Engineer: The target is a Leptospira protein of the PF09969 family, possibly just one domain of it, and the design is a 78-residue minibinder.

Target sequence: MGKKIWTLREAKEVLPTIIEITSEYYEKCSVLAKELRASIYPENVMETKEAEIADLVQSWSGQMLALGLDVKGLWLVDFDHGKGYYCWTWGEDDVMYEHGYNDGFRSRKLIEKPSEDSDDGNQ

Starting binder: MSKADEIYEILKKNDPDDSYEAQKKVIERIKEIIKEADEDERREVKNLLFNVALELIARGSRNARRFARLLFKLEAEI

Where do they meet?

Analyst: Binder helices 3 and 4 cover a helical target surface running from Y26 to Q58, along with the target's loop residues L74 and W75. Helix 1 reaches the target's R106. Every structure and binding outcome here is predicted, and none is measured.

Engineer: The first step is Y8A+E44K+E55D+A58F. Binder Y8 and E44 engage target R106, E55 hydrogen-bonds to the target's L74 backbone, and A58 meets its A54 and V57. Does the binder now bind more or less avidly?

Analyst: Less avidly, the prediction suggests. A8 and K44 let go of R106, and the shorter D55 loses the backbone bond. F58 adds target Q58, but the losses probably outweigh that.

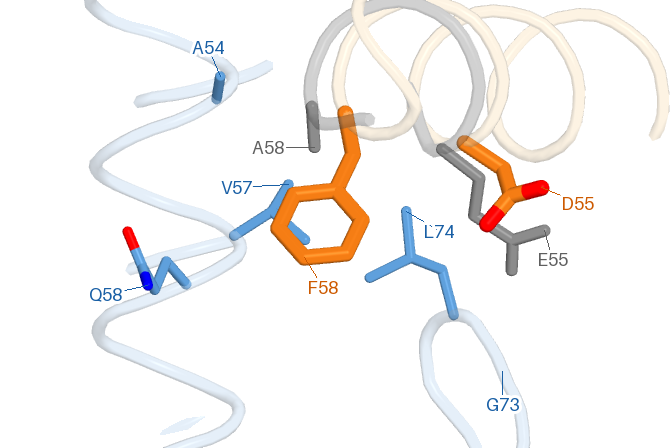
A58F and E55D near A54, V57, Q58 and L74, with old side chains gray, new ones orange and target residues blue. Here and below, any dashes link polar atoms that lie close in one sampled model; the discussion ignores those that don't recur across predictions.

Engineer: Back on the starting design, N51 hydrogen-bonds to target W75 and the L74 backbone. Would N51M count as affinity-maturing?

Analyst: No, it erodes predicted affinity. Methionine rests against W75 but makes neither bond, suggesting that this loop needs a polar partner here.

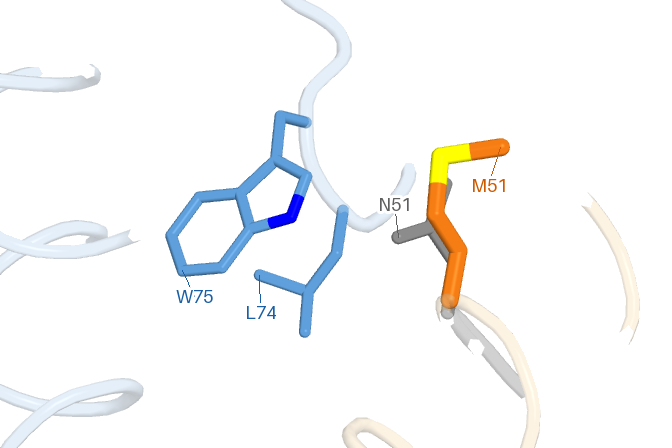
N51M beside target L74 and W75.

Engineer: Next is E55D+R65N+R69H+A76S. E55 holds target L74, R65 pairs with target E50, R69 with E43 and E50, and A76 touches target R37. A stronger binder or a weaker one?

Analyst: A much weaker one, as modelled. N65 and H69 hydrogen-bond to E50, but their salt bridges are gone, and D55 again loses the backbone bond. S76 still meets R37. Removing positive charge opposite an acidic patch is a likely part of the cost.

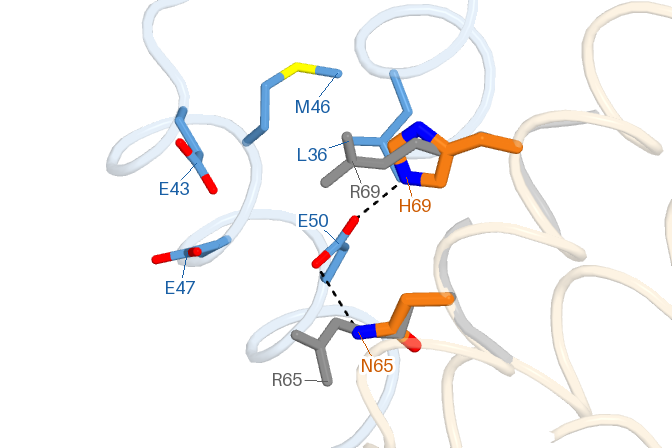
R69H and R65N near target L36, E43, M46 and E50.

Engineer: What about A76G alone, removing the methyl group that touches target R37? Should it bind worse?

Analyst: No, it is predicted to bind better, and becomes the best design so far. Glycine only grazes R37. The contacts don't explain the gain, though the helix end may settle more easily without a side chain.

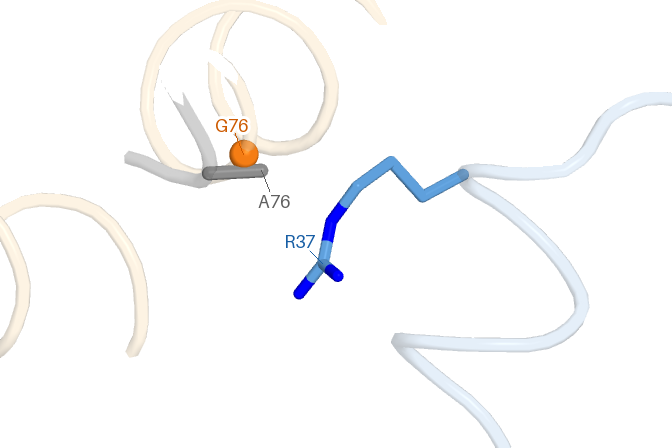
A76G beside target R37.

Engineer: On that design, S2T changes a loop residue with no lasting target contact. Is binding more or less avid?

Analyst: Apparently neither; computed binding looks unchanged. Threonine stays clear of the target too, so S2 is retained.

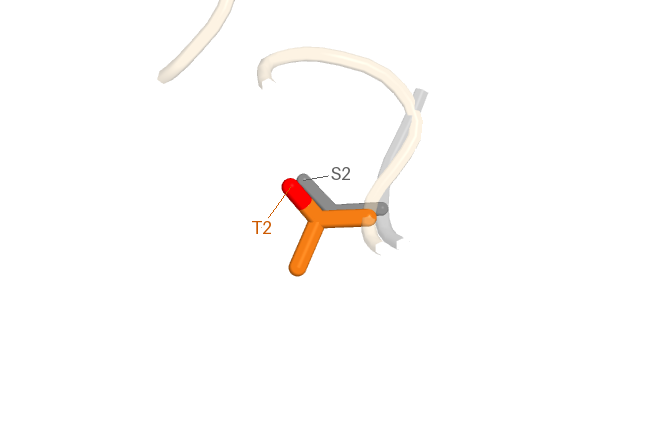
S2T, with no target residue close enough to show.

Engineer: Now F50R+L54E+I57V+E75S. F50 lies against target Y26, S30 and A33, and L54 among C29, I53, L74 and W75. I57 meets target E50 and I53, and E75 pairs with R37. Does this mature affinity?

Analyst: No, predicted affinity falls. R50 hydrogen-bonds to Y26 and V57 keeps its partners, but E54 retains only I53 and S75 loses the salt bridge. Putting charge into a greasy pocket is a plausible cause, though not isolated here.

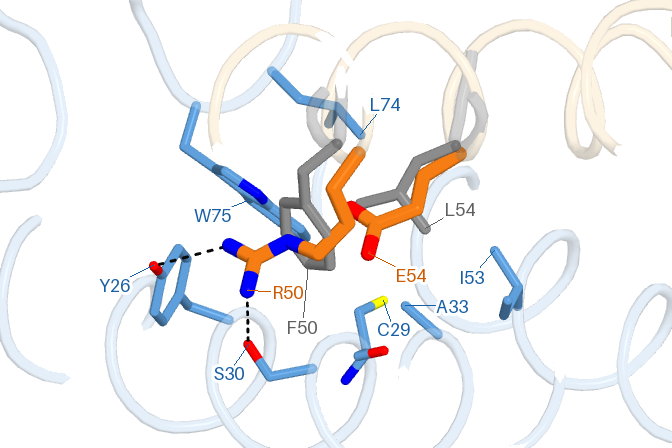
L54E and F50R near target Y26, C29, A33, I53, L74 and W75.

Engineer: In D5R+L48D+F72Y+G76Y, D5 starts out paired with target R106, which L48 brushes. F72 contacts target A33, L36 and R37, and G76 skims R37. Stronger or weaker than the best design so far?

Analyst: Far weaker in the prediction. D48 takes up a salt bridge with R106, but R5 and Y76 have no stable contact. Y72 loses A33 and the backbone hydrogen bond to R37, perhaps because its hydroxyl fits poorly.

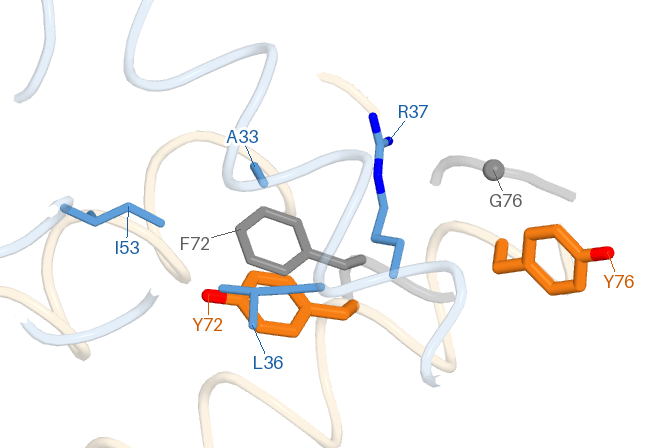
F72Y and G76Y near target A33, L36 and R37.

Engineer: D5S+F50Y+L54W+A58G replaces a partner of target R106, the residues facing its Y26 and W75, and the alanine against its V57. Should we expect worse binding?

Analyst: Yes, much worse is expected. The complex has no reliable predicted arrangement, so new contacts can't be read. Tryptophan may overfill the pocket at binder position 54, but any of these replacements could contribute.

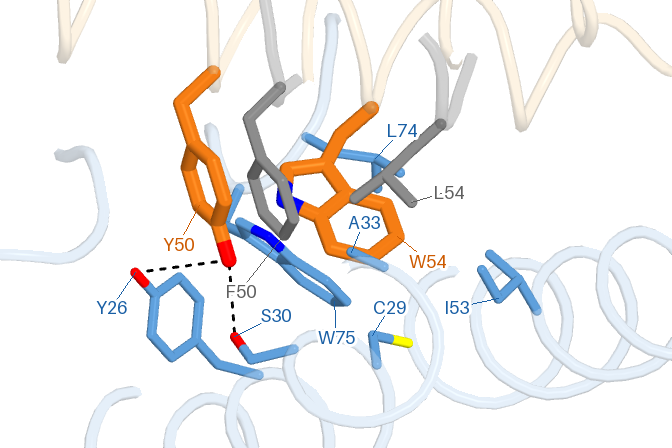
L54W and F50Y near target Y26, C29, A33, I53, L74 and W75.

Engineer: I57 sits against target E50 and I53. After I57L, is binding more or less avid?

Analyst: Less avid, by prediction. Leucine touches the same residues, so the contacts leave this unexplained. Its different branching may fit less snugly.

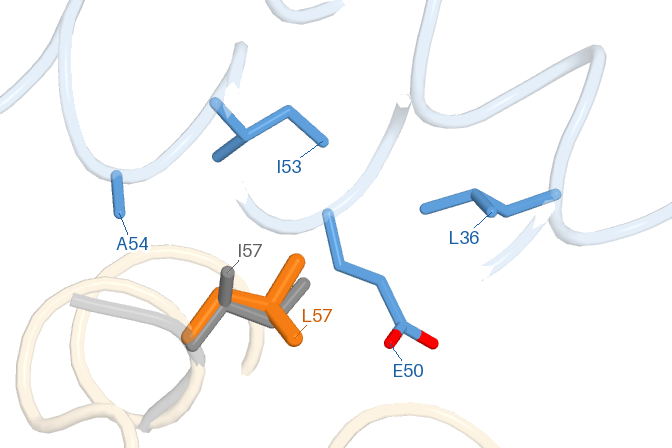
I57L beside target E50 and I53.

Engineer: Next comes D5E+R29K+V52I+G76A. D5 pairs with target R106, G76 skims R37, and the other positions are off the interface. Is this affinity-maturing?

Analyst: No, modelled affinity declines. E5 loses the salt bridge, K29 and I52 stay uninvolved, and A76 leans on R37 again. Undoing the earlier glycine gain is a reasonable suspect.

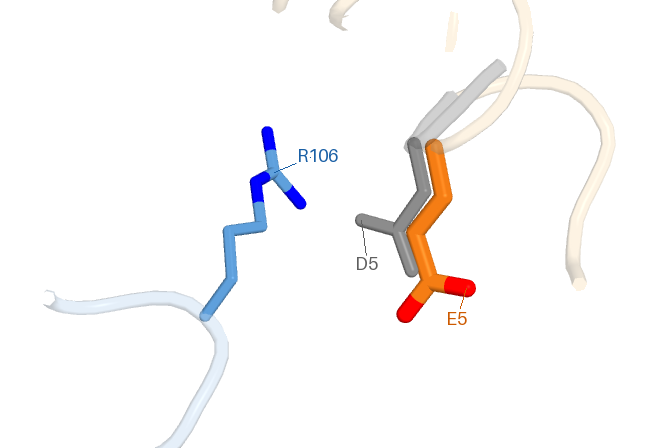
D5E beside target R106.

Engineer: D5E+K25R+N47S+L70M again alters that partner of R106. N47 just reaches target Y26, while K25 and L70 have no stable target contact. Stronger or weaker?

Analyst: Neither; it is predicted to bind equivalently and isn't adopted. E5 again only brushes R106, and the others make no lasting contact. That salt bridge seems dispensable here, which points away from D5E as the previous step's problem.

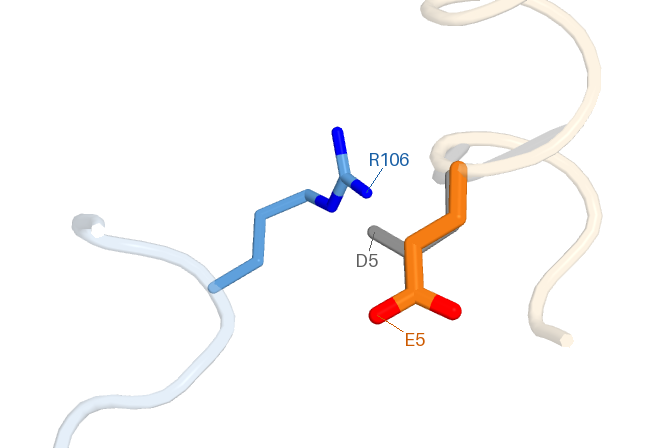
D5E and target R106 in this variant.

Engineer: Then D15E+V52T+R65K+F72L. D15 and V52 are off the interface, R65 pairs with target E50, and F72 touches A33 and L36, with a backbone hydrogen bond to R37. Should this bind worse than the best design so far?

Analyst: No, better binding is predicted, and all four replacements carry forward. L72 preserves the phenylalanine's contacts, K65 touches E50 without the salt bridge, and E15 and T52 remain out of contact. Leucine may suit that surface better, but no single replacement can take the credit.

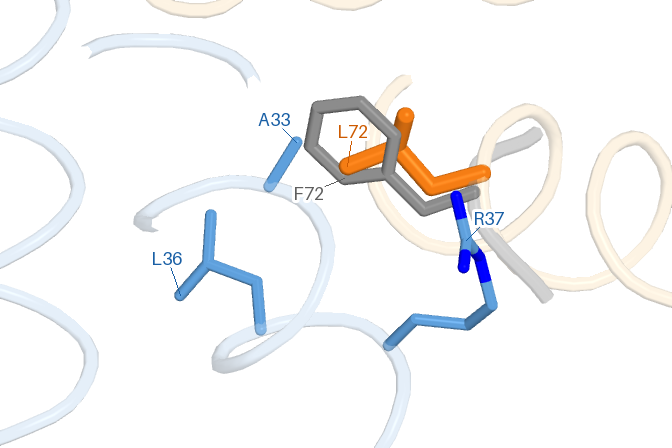
F72L beside target A33, L36 and R37.

Engineer: From there, K73R changes a lysine that grazes target R37. More avid or less?

Analyst: Predicted binding looks unchanged, so K73 stays. Arginine also brushes target S39, but such glancing contacts probably add little.

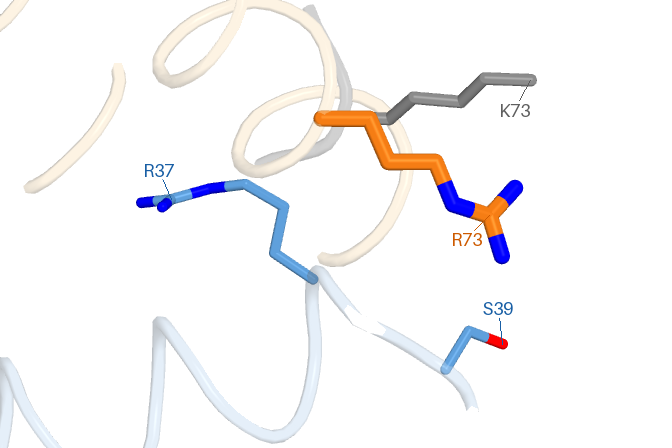
K73R near target R37 and S39.

Engineer: Consider D5K+Y8F+N51D+R69K. D5 and Y8 engage target R106, N51 bonds to L74 and W75, and R69 pairs with E43 and E50 while touching M46. Does affinity mature?

Analyst: No, computed affinity drops sharply. K5 and F8 touch R106, but the salt bridge there goes. D51 keeps the W75 bond and loses the L74 backbone bond, plausibly because aspartate lacks asparagine's donor group. K69 keeps its salt bridges and K65 gains one, yet contact with target M46 and L72's contact with L36 disappear. The blame can't be divided.

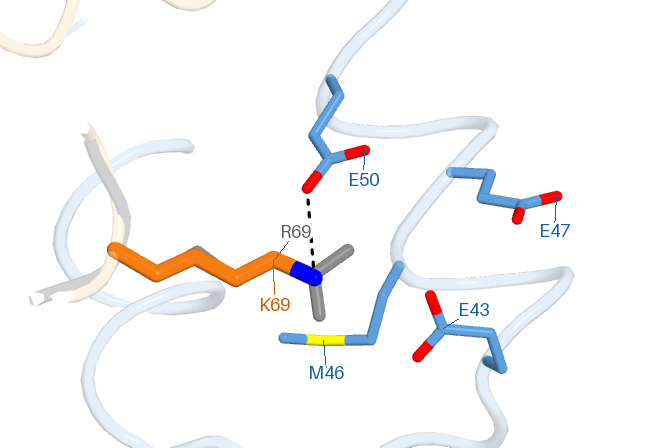
R69K near target E43, M46 and E50.

Engineer: E6 has no lasting target contact. Is the E6Q variant stronger or weaker?

Analyst: Neither, as modelled. Glutamine makes no contact either, so this charge seems unimportant, and E6 remains.

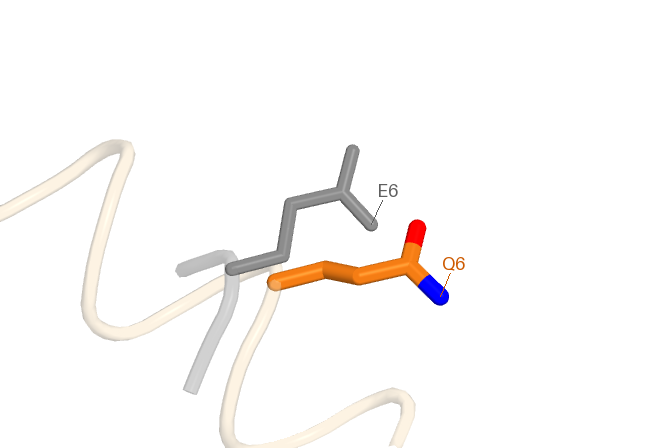
E6Q, with no target residue near enough to draw.

Engineer: R69T alone replaces the arginine spanning target E43, M46 and E50. Should it bind worse?

Analyst: Yes, the prediction is worse than for the best design so far. Threonine reaches none of them, and binder L72 loses target L36. Arginine's length and charge appear to anchor this part of helix 4.

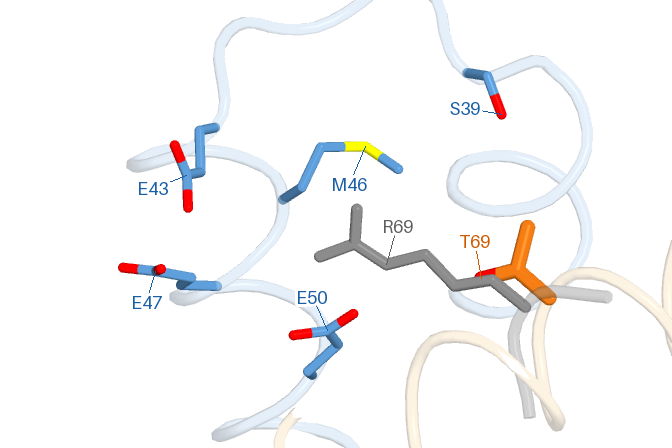
R69T near target E43, M46 and E50.

Engineer: A58R+R69Y+L72F+E75V changes that arginine too. A58 meets target A54 and V57, L72 contacts A33, L36 and R37, and E75 pairs with R37. More or less avid?

Analyst: Much less avid, according to the prediction. Y69 touches target L36 and M46 and hydrogen-bonds to E50, but the salt bridges from 69 and 75 vanish. R58 keeps only V57, and F72 loses the backbone bond. A new K65 bridge to E50 apparently can't compensate.

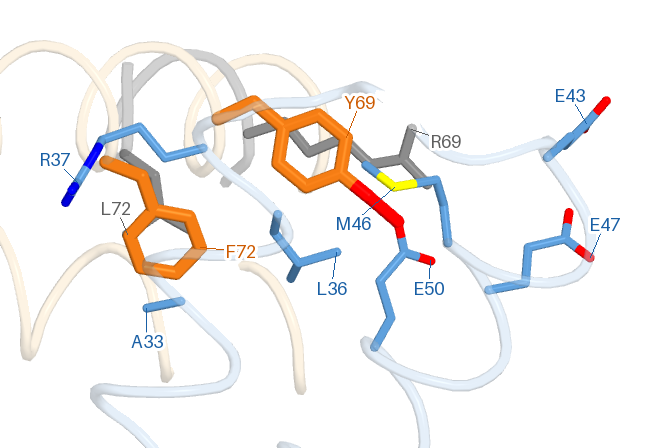
R69Y and L72F near target A33, L36, R37, E43, M46 and E50.

Engineer: Y8 rests against target R106. Would Y8F by itself mature affinity?

Analyst: No, predicted affinity stays flat, and Y8 is kept. Phenylalanine makes the same contact, so the hydroxyl seems unnecessary.

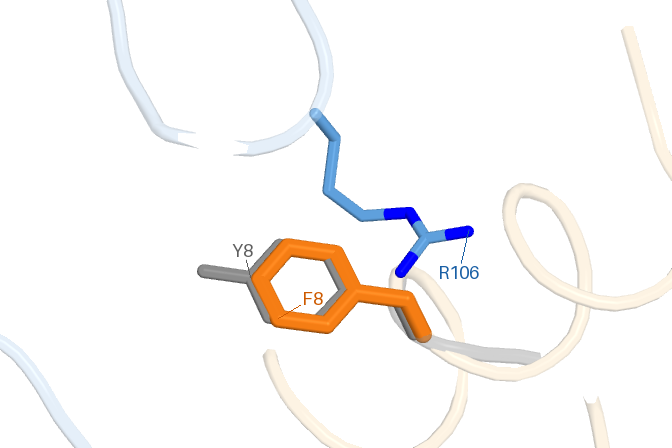
Y8F beside target R106.

Engineer: Now E44S+L54V+E55K+R69N. E44 brushes target R106, L54 fills the pocket by W75, E55 bonds to the L74 backbone, and R69 pairs with E43 and E50. Stronger or weaker?

Analyst: Far weaker, as computed. V54 retains only L74, K55 loses the backbone bond, N69 leaves the acidic patch, and S44 loses touch. Binder E9 picks up R106 as D5 and Y8 release it. Weakening several anchors together probably explains the large drop.

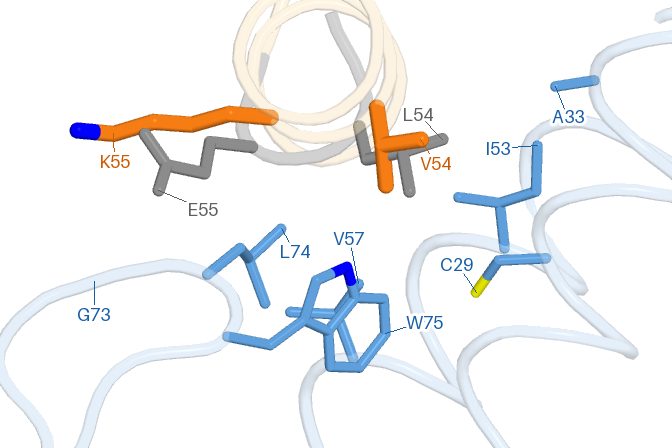
L54V and E55K near target C29, I53, L74 and W75.

Engineer: Which design comes out best overall?

Analyst: The one carrying D15E+V52T+R65K+F72L+A76G. It is predicted to bind better than the start, with a confidently modelled interface.

Final binder: MSKADEIYEILKKNEPDDSYEAQKKVIERIKEIIKEADEDERREVKNLLFNTALELIARGSRNAKRFARLLLKLEGEI

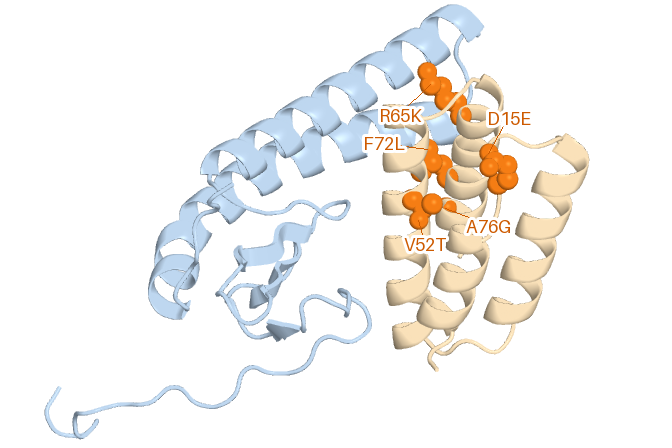
The final complex, with the target pale blue, the binder pale orange and side chains that differ from the start as orange spheres.

Engineer: So what does this target want from a binder?

Analyst: The predictions favor a hydrophobic center with specific polar contacts around it. Single replacements give the clearest evidence: asparagine at binder position 51 for the target's L74 and W75 loop, isoleucine over leucine at 57, long, positive arginine at 69 for target E43 and E50, and glycine over alanine at 76.

Combined replacements suggest, less firmly, keeping F50 against target Y26 and A33, L54 in the pocket, E55 at the L74 backbone, a small A58 and an acidic E75 opposite R37. Leucine at 72 and lysine at 65 belong to a favorable set. Beside target R106, either tyrosine or phenylalanine serves at binder position 8.

The predictions argue against losing the hydrogen bonds at 51 and 55, charging or resizing L54, and removing the positive charge at 69.